# Mutating a minibinder against a DUF5104 protein

The binder covers an exposed strand of its target, a DUF5104 domain-containing protein from Bacillota, along with the loop that follows that strand and a nearby aromatic patch. Structures and binding outcomes here are all predictions from computed models, not measurements.

Target sequence: MKKVLLFSSVIMILGLTGCSNKYFNDWFSSEQNETDKICQQVIEAYKQQDSEKLKSLFSEESKKNIENLDTEISAFFDYIEGSIQSFEGDCASSSESNYGKRKTELDGMYLILTEKERYCMNFYMYSEDDENAQNVGIYKIEIALESEVAEDNFIWDNPPNGIFVGGQN

Starting binder, 87 residues: MIYEIEIVLRDESRSPPREVVFKARARDEEVFLELVDSLRDLFEEFEEETGGEMVDEILEKLEKGFFRIVRRYWRVEVKVKREEEEQ

Predicted complex (target, then binder):
């Protein structure tokens, strides 16, 4: 599995930067708006403890590759402590045109603040896939304490599909 | 400081050309450089022998703001923007 095709490896190392919508005038307004909207929906699902809402954000293809998404969602909701007060983040996108068919990946890299903790959360999704519409949606969410992500030996070493909580060392 | 990059990679050996557009935005220079460095595998997928050297060339030329790297079968166009936060 190549690192460039999985933006997650780079994003894991780099997930502490802040970004607001006012920084995107010309190049990123639509991509940042889309990742912010997805982040908001993930947060709302957590606030409402709504497993079905969070599950609905995942692509049909990723659901086939996740053995027990309900269990992973429950772990995700249990991992976050407190009421979410704010979020901010960065984004990256990769769009391919191949024989007239498009495939677009969007990655969101967010700092989420609660009254108790600070979390770095990444999500990875496809927003377009002309060859495989079942790929459209989130395929991976990973979250860890900001303090863990800041450690020199931290890496996001998670499988391609699923929801993963806590850091790997 | 906000760092933004757009990279267009075109494989001219094909008709129509295969095209990948990569965009990234980061508020930290180290984060930004790591995002660019992460493209090595993508570039090696397009050209196994010289793809990594091309990422090195991109990293060396970031200060230029706009440049192209042209090879026999593929082209890379890079645009880099640095912005201060609004006052």
């Amino acid at each position: 599995m190549k690192k460039v095709l999985l933006f997650s490896s780079v994003i894991m190392i780099l997930g502490l930067t802040g970004c607001s919508n006012k920084y995107f005038n010309d190049w990123f307004s639509s991509e940042q708006n889309e990742t912010d909207k997805i982040c908001q929906q993930v947060i709302e699902a957590y606030k409402q403890q709504d497993s079905e809402k969070l599950k609905s954000l995942f692509s049909e293809e990723s659901k086939k590759n996740i053995e027990n998404l309900d269990t992973e969602i429950s772990a995700f909701f249990d991992y976050i402590e407190g009421s979410i007060q704010s979020f901010e983040g960065d984004c990256a996108s990769s769009s391919e045109s191949n024989y007239g068919k498009r495939k677009t990946e969007l990655d969101g890299m967010y700092l989420i603040l609660t009254e108790k903790e600070r979390y770095c959360m990444n999500f990875y999704m496809y927003s377009e896939d002309d060859e495989n519409a079942q790929n459209v949606g989130i395929y991976k969410i990973e979250i860890a304490l900001e303090s863990e992500v800041a450690e020199d030996n931290f890496i996001w070493d998670n499988p391609p599909n699923g929801i993963f909580v806590g850091g790997q060392n | 400081m906000i760092y933004e990059i757009e990279i267009v990679l075109r494989d001219e050996s094909r008709s129509p050309p295969r095209e990948v557009v990569f965009k990234a935005r980061a508020r930290d220079e180290e984060v930004f450089l790591e995002l660019v460095d992460s493209l090595r595998d993508l570039f090696e997928e397009f050209e196994e022998e010289t793809g990594g050297e091309m990422v090195d060339e991109i990293l060396e030329k970031l200060e230029k703001g706009f440049f192209r790297i042209v090879r026999r079968y593929w082209r890379v166009e890079v645009k880099v923007k640095r912005e201060e936060e609004e006052q």

At the start, the binder's second strand pairs with the target's strand: binder Glu19, Val21, Lys23 and Arg25 form backbone hydrogen bonds with target Ser97, Ser95, Ser93 and Cys91, respectively. Each round mutates the current lead, the best design so far, and is compared with it.

## Round 1: R14K/L42N

Q: In a binder loop, Arg14 hydrogen-bonds to target Asn98 and rests against Tyr99, while Leu42 in the first helix touches target Val4. What does R14K/L42N do?

A: Predicted binding is essentially unchanged, and the lead stays. Lys14 has no lasting contact and Asn42 only grazes target Lys3. The binder shifts, bringing its Phe22 against target Ser94, which may offset the losses.

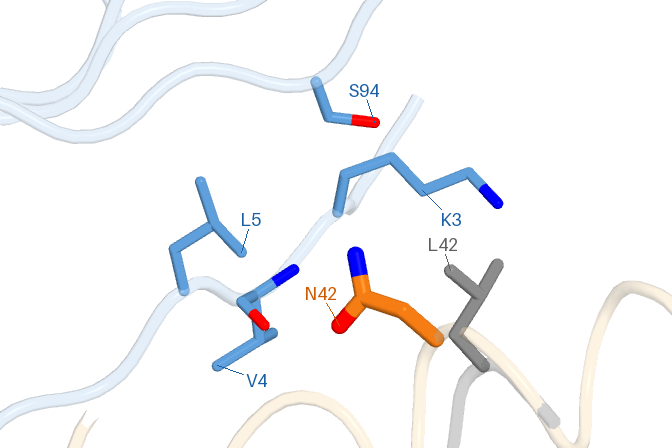
L42N near target Lys3, Val4, Leu5 and Ser94, with the old side chain in gray, the new one in orange and the target's residues in blue. In every panel, a dashed line is a polar contact in that particular model; some don't hold up in repeat predictions, and the text doesn't count them.

## Round 2: I5Q/L35M/K79Y

Q: Binder Ile5 and Lys79, both on strands, brush target Trp27, and helix residue Leu35 has no regular partner. How does I5Q/L35M/K79Y fare?

A: It reduces predicted binding and is dropped. Gln5 skims target Phe28, Met35 meets target Met109 and Tyr79 lies against target Trp27. These added contacts do not explain the decline, though a polar residue at position 5 might unsettle the binder's fold.

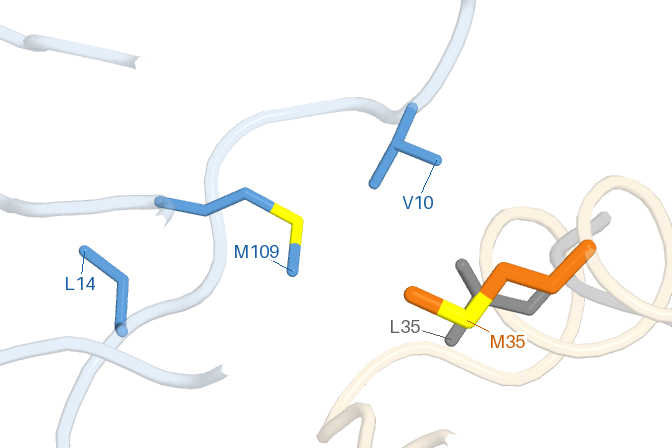
L35M with target Val10, Leu14 and Met109.

## Round 3: I5L/R14Y

Q: I5L/R14Y replaces binder Ile5, at the edge of target Trp27, and Arg14, the partner of target Asn98 and Tyr99. What follows?

A: Predicted binding is reduced. Leu5 loses touch with the target, Tyr14 only grazes target Tyr99, and binder Glu4 leaves target Trp27. The Asn98 hydrogen bond also goes, but round 1 tolerated that, so the change at position 5 may matter.

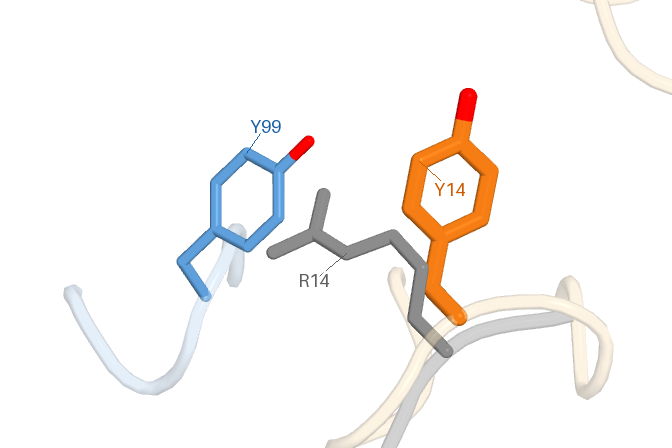
R14Y beside target Tyr99, with the old binder laid onto the new pose.

## Round 4: E19K

Q: Binder Glu19 bonds to target Ser97 through its backbone. What happens when E19K reverses its charge?

A: Predicted binding stays about level, so the lead is retained. Lys19 makes the same backbone bond, which needs no particular side-chain charge.

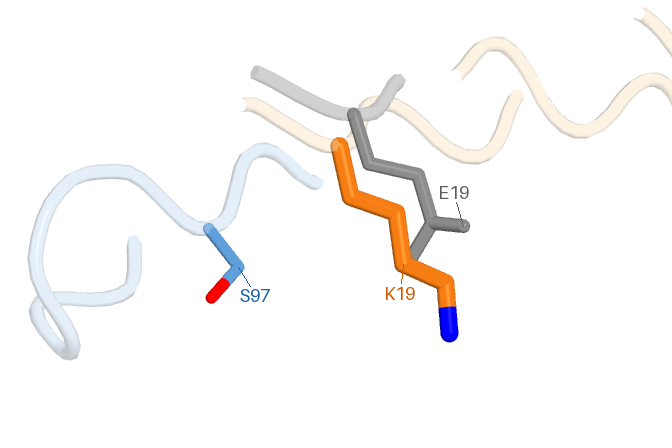
E19K next to target Ser97.

## Round 5: D41G

Q: Asp41, in the binder's first helix, lightly touches target Val4. What is the effect of D41G?

A: The mutation leaves predicted binding roughly unchanged and is not kept. Gly41 makes no lasting contact, while a shift lets binder Lys23 hydrogen-bond to the backbone of target Trp27. Asp41 seems to contribute little here.

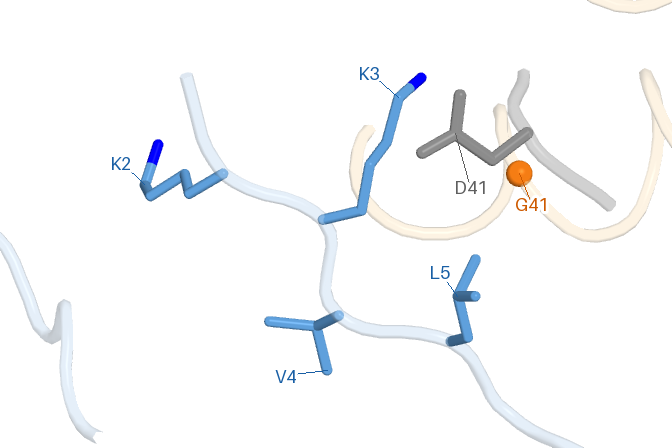
D41G near target Lys2, Lys3, Val4 and Leu5.

## Round 6: R18L/F22Y/D41W

Q: On the pairing strand, binder Arg18 forms a salt bridge with target Glu96 and touches Asn98, and binder Phe22 rests on target Phe7. Binder Asp41 grazes target Val4. Where does R18L/F22Y/D41W lead?

A: To about the same predicted binding, with no new lead. Leu18 lies against target Glu96 and Asn98, so packing may substitute for the salt bridge. Tyr22 skims target Ile11, Ser93 and Ser94, and Trp41 skims target Leu6.

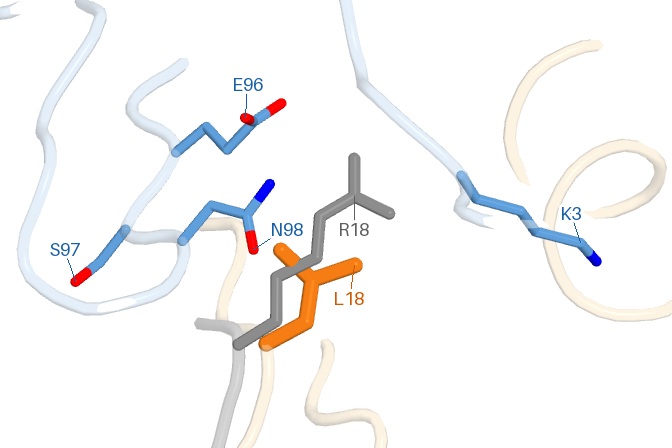
R18L with target Lys3, Glu96, Ser97 and Asn98.

## Round 7: V21S/V31Q/K79W

Q: Binder Val21 pairs with target Ser95, Val31 in the helix has no regular contact, and Lys79 brushes target Trp27. What comes of V21S/V31Q/K79W?

A: Reduced predicted binding rules it out. Ser21 keeps the backbone bond and adds another hydrogen bond to target Ser95, while Gln31 and Trp79 find no partner. Valine favors strands more than serine does, which could matter, but none of these mutations is tested alone.

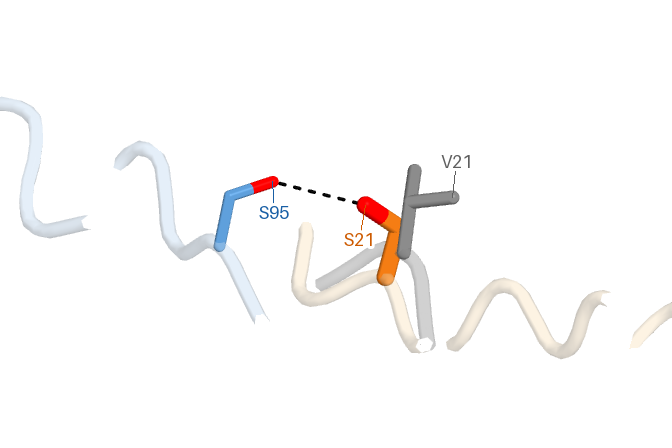
V21S opposite target Ser95, with the old binder superimposed on the new pose.

## Round 8: P16K/V21R

Q: Binder loop residue Pro16 leans on target Tyr99, and Val21 bonds to the backbone of target Ser95. How does P16K/V21R compare?

A: Predicted binding is reduced, although Lys16 and Arg21 preserve both interactions. The binder sits differently, and losing a rigid proline or a β-branched valine may loosen its binding edge.

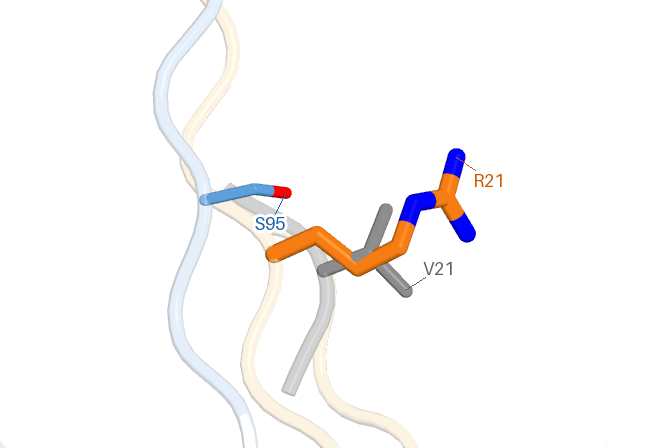
V21R across from target Ser95.

## Round 9: V21A/D41Q

Q: V21A/D41Q changes the binder residues that pair with target Ser95 and brush target Val4. What is the result?

A: Predicted binding is reduced and the lead holds. Ala21 keeps the backbone bond and Gln41 has no steady partner. Binder Lys81 leaves target Trp27 as binder Glu4 gains target Phe28. Since position 41 tolerated other changes, losing Val21 is the likelier cause.

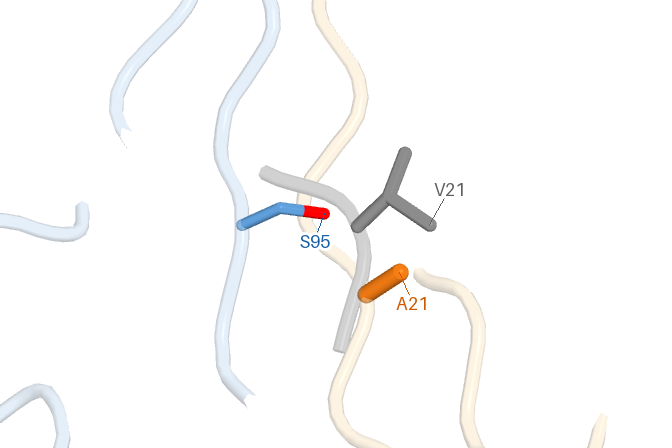
V21A beside target Ser95.

## Round 10: R18E

Q: Binder Arg18 bridges to target Glu96 and touches Asn98. What does R18E bring?

A: A reduction in predicted binding, so Arg18 stays. Glu18 still touches target Asn98, but the salt bridge is gone, and binder Arg14 moves its hydrogen bond from target Asn98 to Tyr99. Neutral leucine was tolerated in round 6, suggesting that the trouble is a negative charge near target Glu96.

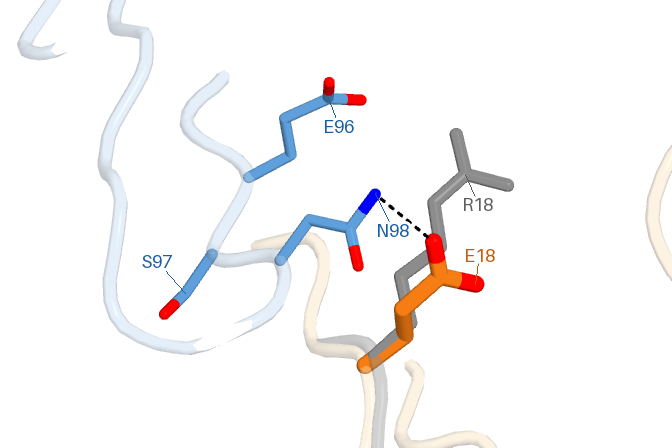
R18E with target Glu96, Ser97 and Asn98.

## Round 11: F46K

Q: Phe46, in the binder's first helix, has no regular contact with the target. What does F46K do?

A: Predicted binding is improved, and this becomes the current lead. Lys46 forms a salt bridge with target Glu96, and binder Glu86 gains contact with target Tyr23. The long, positive side chain probably helps by reaching an acid that phenylalanine could not pair with.

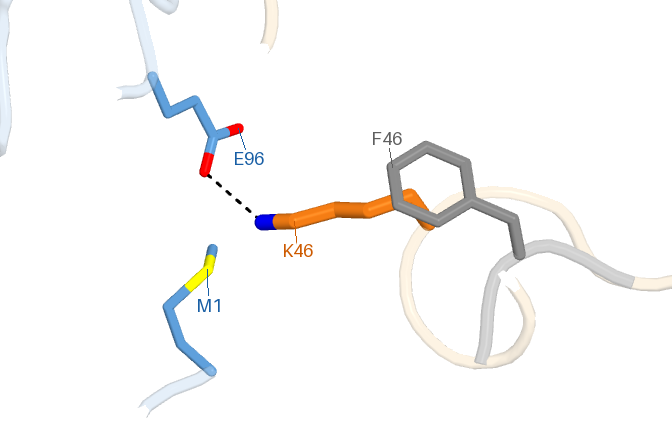
F46K with target Met1 and Glu96.

## Round 12: I5M/K23E/A26H

Q: In the current lead, Ile5 skims target Trp27 and Phe28, and Ala26, on the pairing strand, skims target Asp90. Binder Lys23 touches target Phe28, bridges to Glu31 and pairs with Ser93. How does I5M/K23E/A26H fare?

A: With predicted binding reduced, it is discarded. Met5 loses contact, while His26 meets target Asp90 and Met109. Glu23 keeps the backbone bond but places a negative charge near target Glu31, a plausible source of repulsion.

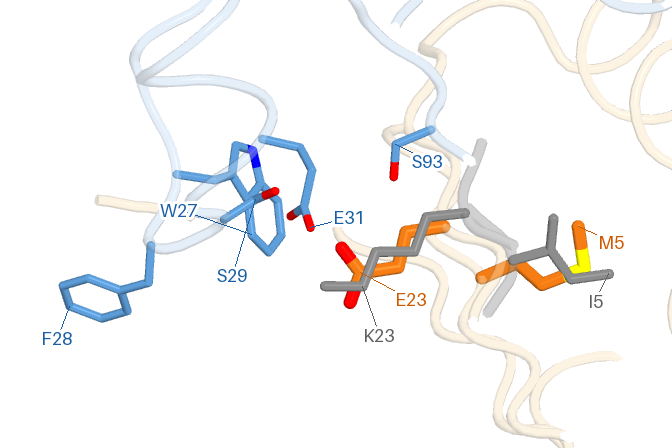
K23E and I5M with target Trp27, Phe28, Glu31 and Ser93.

## Round 13: A26L/D41N/E45A

Q: Binder Ala26 grazes target Asp90. In the helix, Asp41 now bridges to target Lys3, and Glu45 brushes target Met1. What follows from A26L/D41N/E45A?

A: Predicted binding is sharply reduced, and the lead stands. The binder cannot be placed reliably, so its new contacts are unknown. Crowding at position 26 or loss of the salt bridge might contribute.

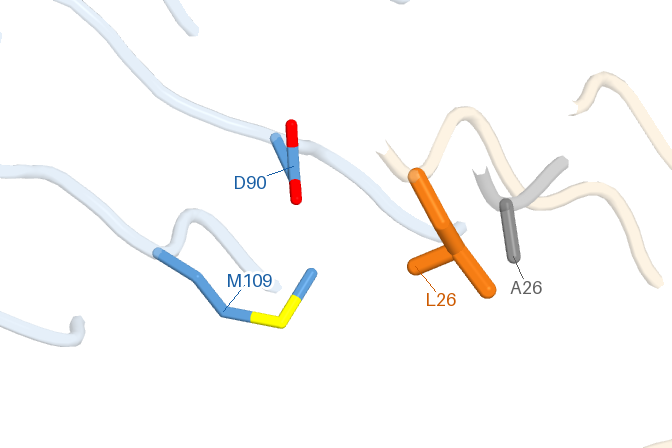
A26L near target Asp90 and Met109.

## Round 14: E19H/V21Q/F22N

Q: Binder Glu19 and Val21 pair with target Ser97 and Ser95, and Phe22 lightly touches target Ser93. What is the effect of E19H/V21Q/F22N?

A: Predicted binding is greatly reduced, and the variant is set aside with no trustworthy model of its complex. Replacing both valine and phenylalanine with polar residues may destabilize the pairing strand.

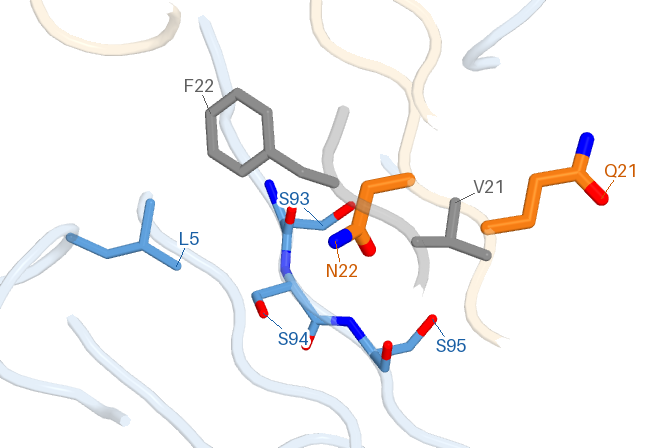
F22N and V21Q near target Ser93, Ser94 and Ser95, with the variant laid onto the earlier design's pose.

## Round 15: E30K/L35F/E45R

Q: Along the binder's first helix, Glu30 has no regular partner, Leu35 now touches target Val10, and Glu45 brushes target Met1. How does E30K/L35F/E45R compare?

A: It improves predicted binding, and all three mutations join the lead. Phe35 lies across target Asp90, Cys91, Ala92 and Met109, Arg45 bridges to target Glu105, and Lys30 stays unpaired. The binder shifts, setting its Phe22 against target Ala92 and its Ala26 against target Asp90. A broad ring and a complementary charge plausibly anchor the helix, though their shares cannot be separated.

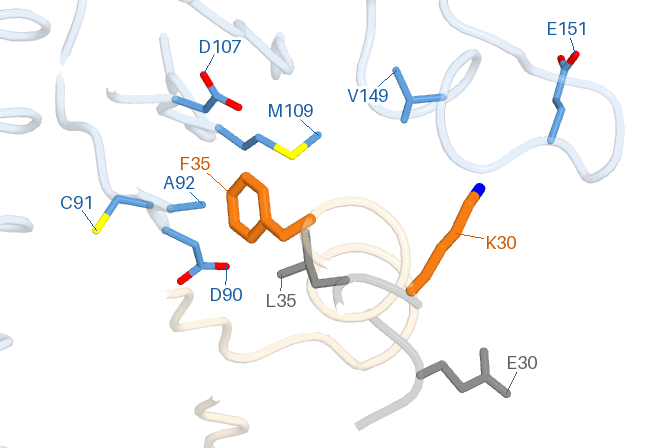
L35F and E30K with target Asp90, Cys91, Ala92, Asp107 and Met109.

## Round 16: R14Q/E48I

Q: Binder Arg14 hydrogen-bonds to target Asn98, and Glu48, in another loop, has no lasting contact. What comes of R14Q/E48I?

A: Predicted binding is improved, and both mutations are kept. Gln14 retains the bond to target Asn98 and also rests against Tyr99, while Ile48 has no steady partner. The shorter amide may fit this loop well, but removing an acid at position 48 could also help.

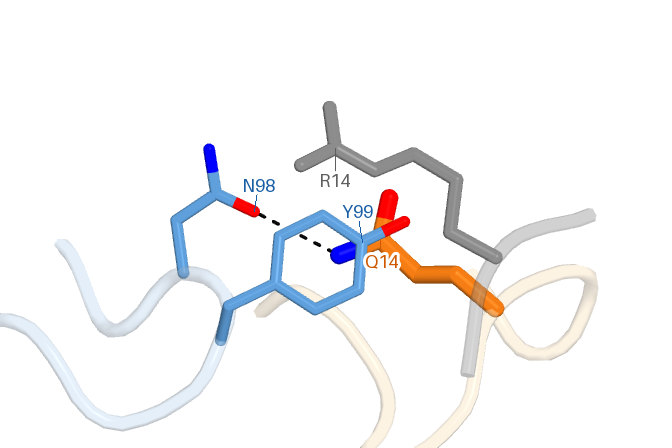
R14Q with target Asn98 and Tyr99.

## The final design

The best design overall carries R14Q/E30K/L35F/E45R/F46K/E48I. Its predicted binding is greatly improved over the start, and its interface is modeled with confidence.

Final binder: MIYEIEIVLRDESQSPPREVVFKARARDEKVFLEFVDSLRDLFERKEIETGGEMVDEILEKLEKGFFRIVRRYWRVEVKVKREEEEQ

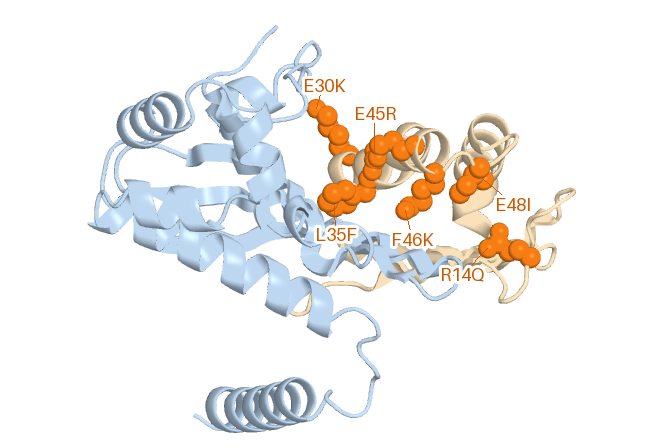
The whole final complex, with the target in pale blue, the binder in pale orange and the side chains that differ from the start as orange spheres.

## What this target wants

The predictions favor a binder strand that pairs, through positions 19, 21, 23 and 25, with target Ser97, Ser95, Ser93 and Cys91. Position 19 accepts either charge, whereas position 21 appears to prefer valine.

They also favor positive side chains facing the target's acids: binder Arg18 and Lys46 at Glu96, Lys23 at Glu31, and Arg45 at Glu105. Nonpolar contacts complete the interface, with binder Phe35 over target Ala92 and Met109, Phe22 at target Ala92, and the long side chains of Lys79 and Lys81 against target Trp27. Binder Gln14 and Pro16 suit the target's Asn98 and Tyr99 loop.

The models argue against acids at binder positions 18 and 23. Replacing Ile5 or Val21, enlarging Ala26, or putting an aromatic at position 79 always came with reduced predicted binding, though only alongside other mutations, so these warnings are less certain.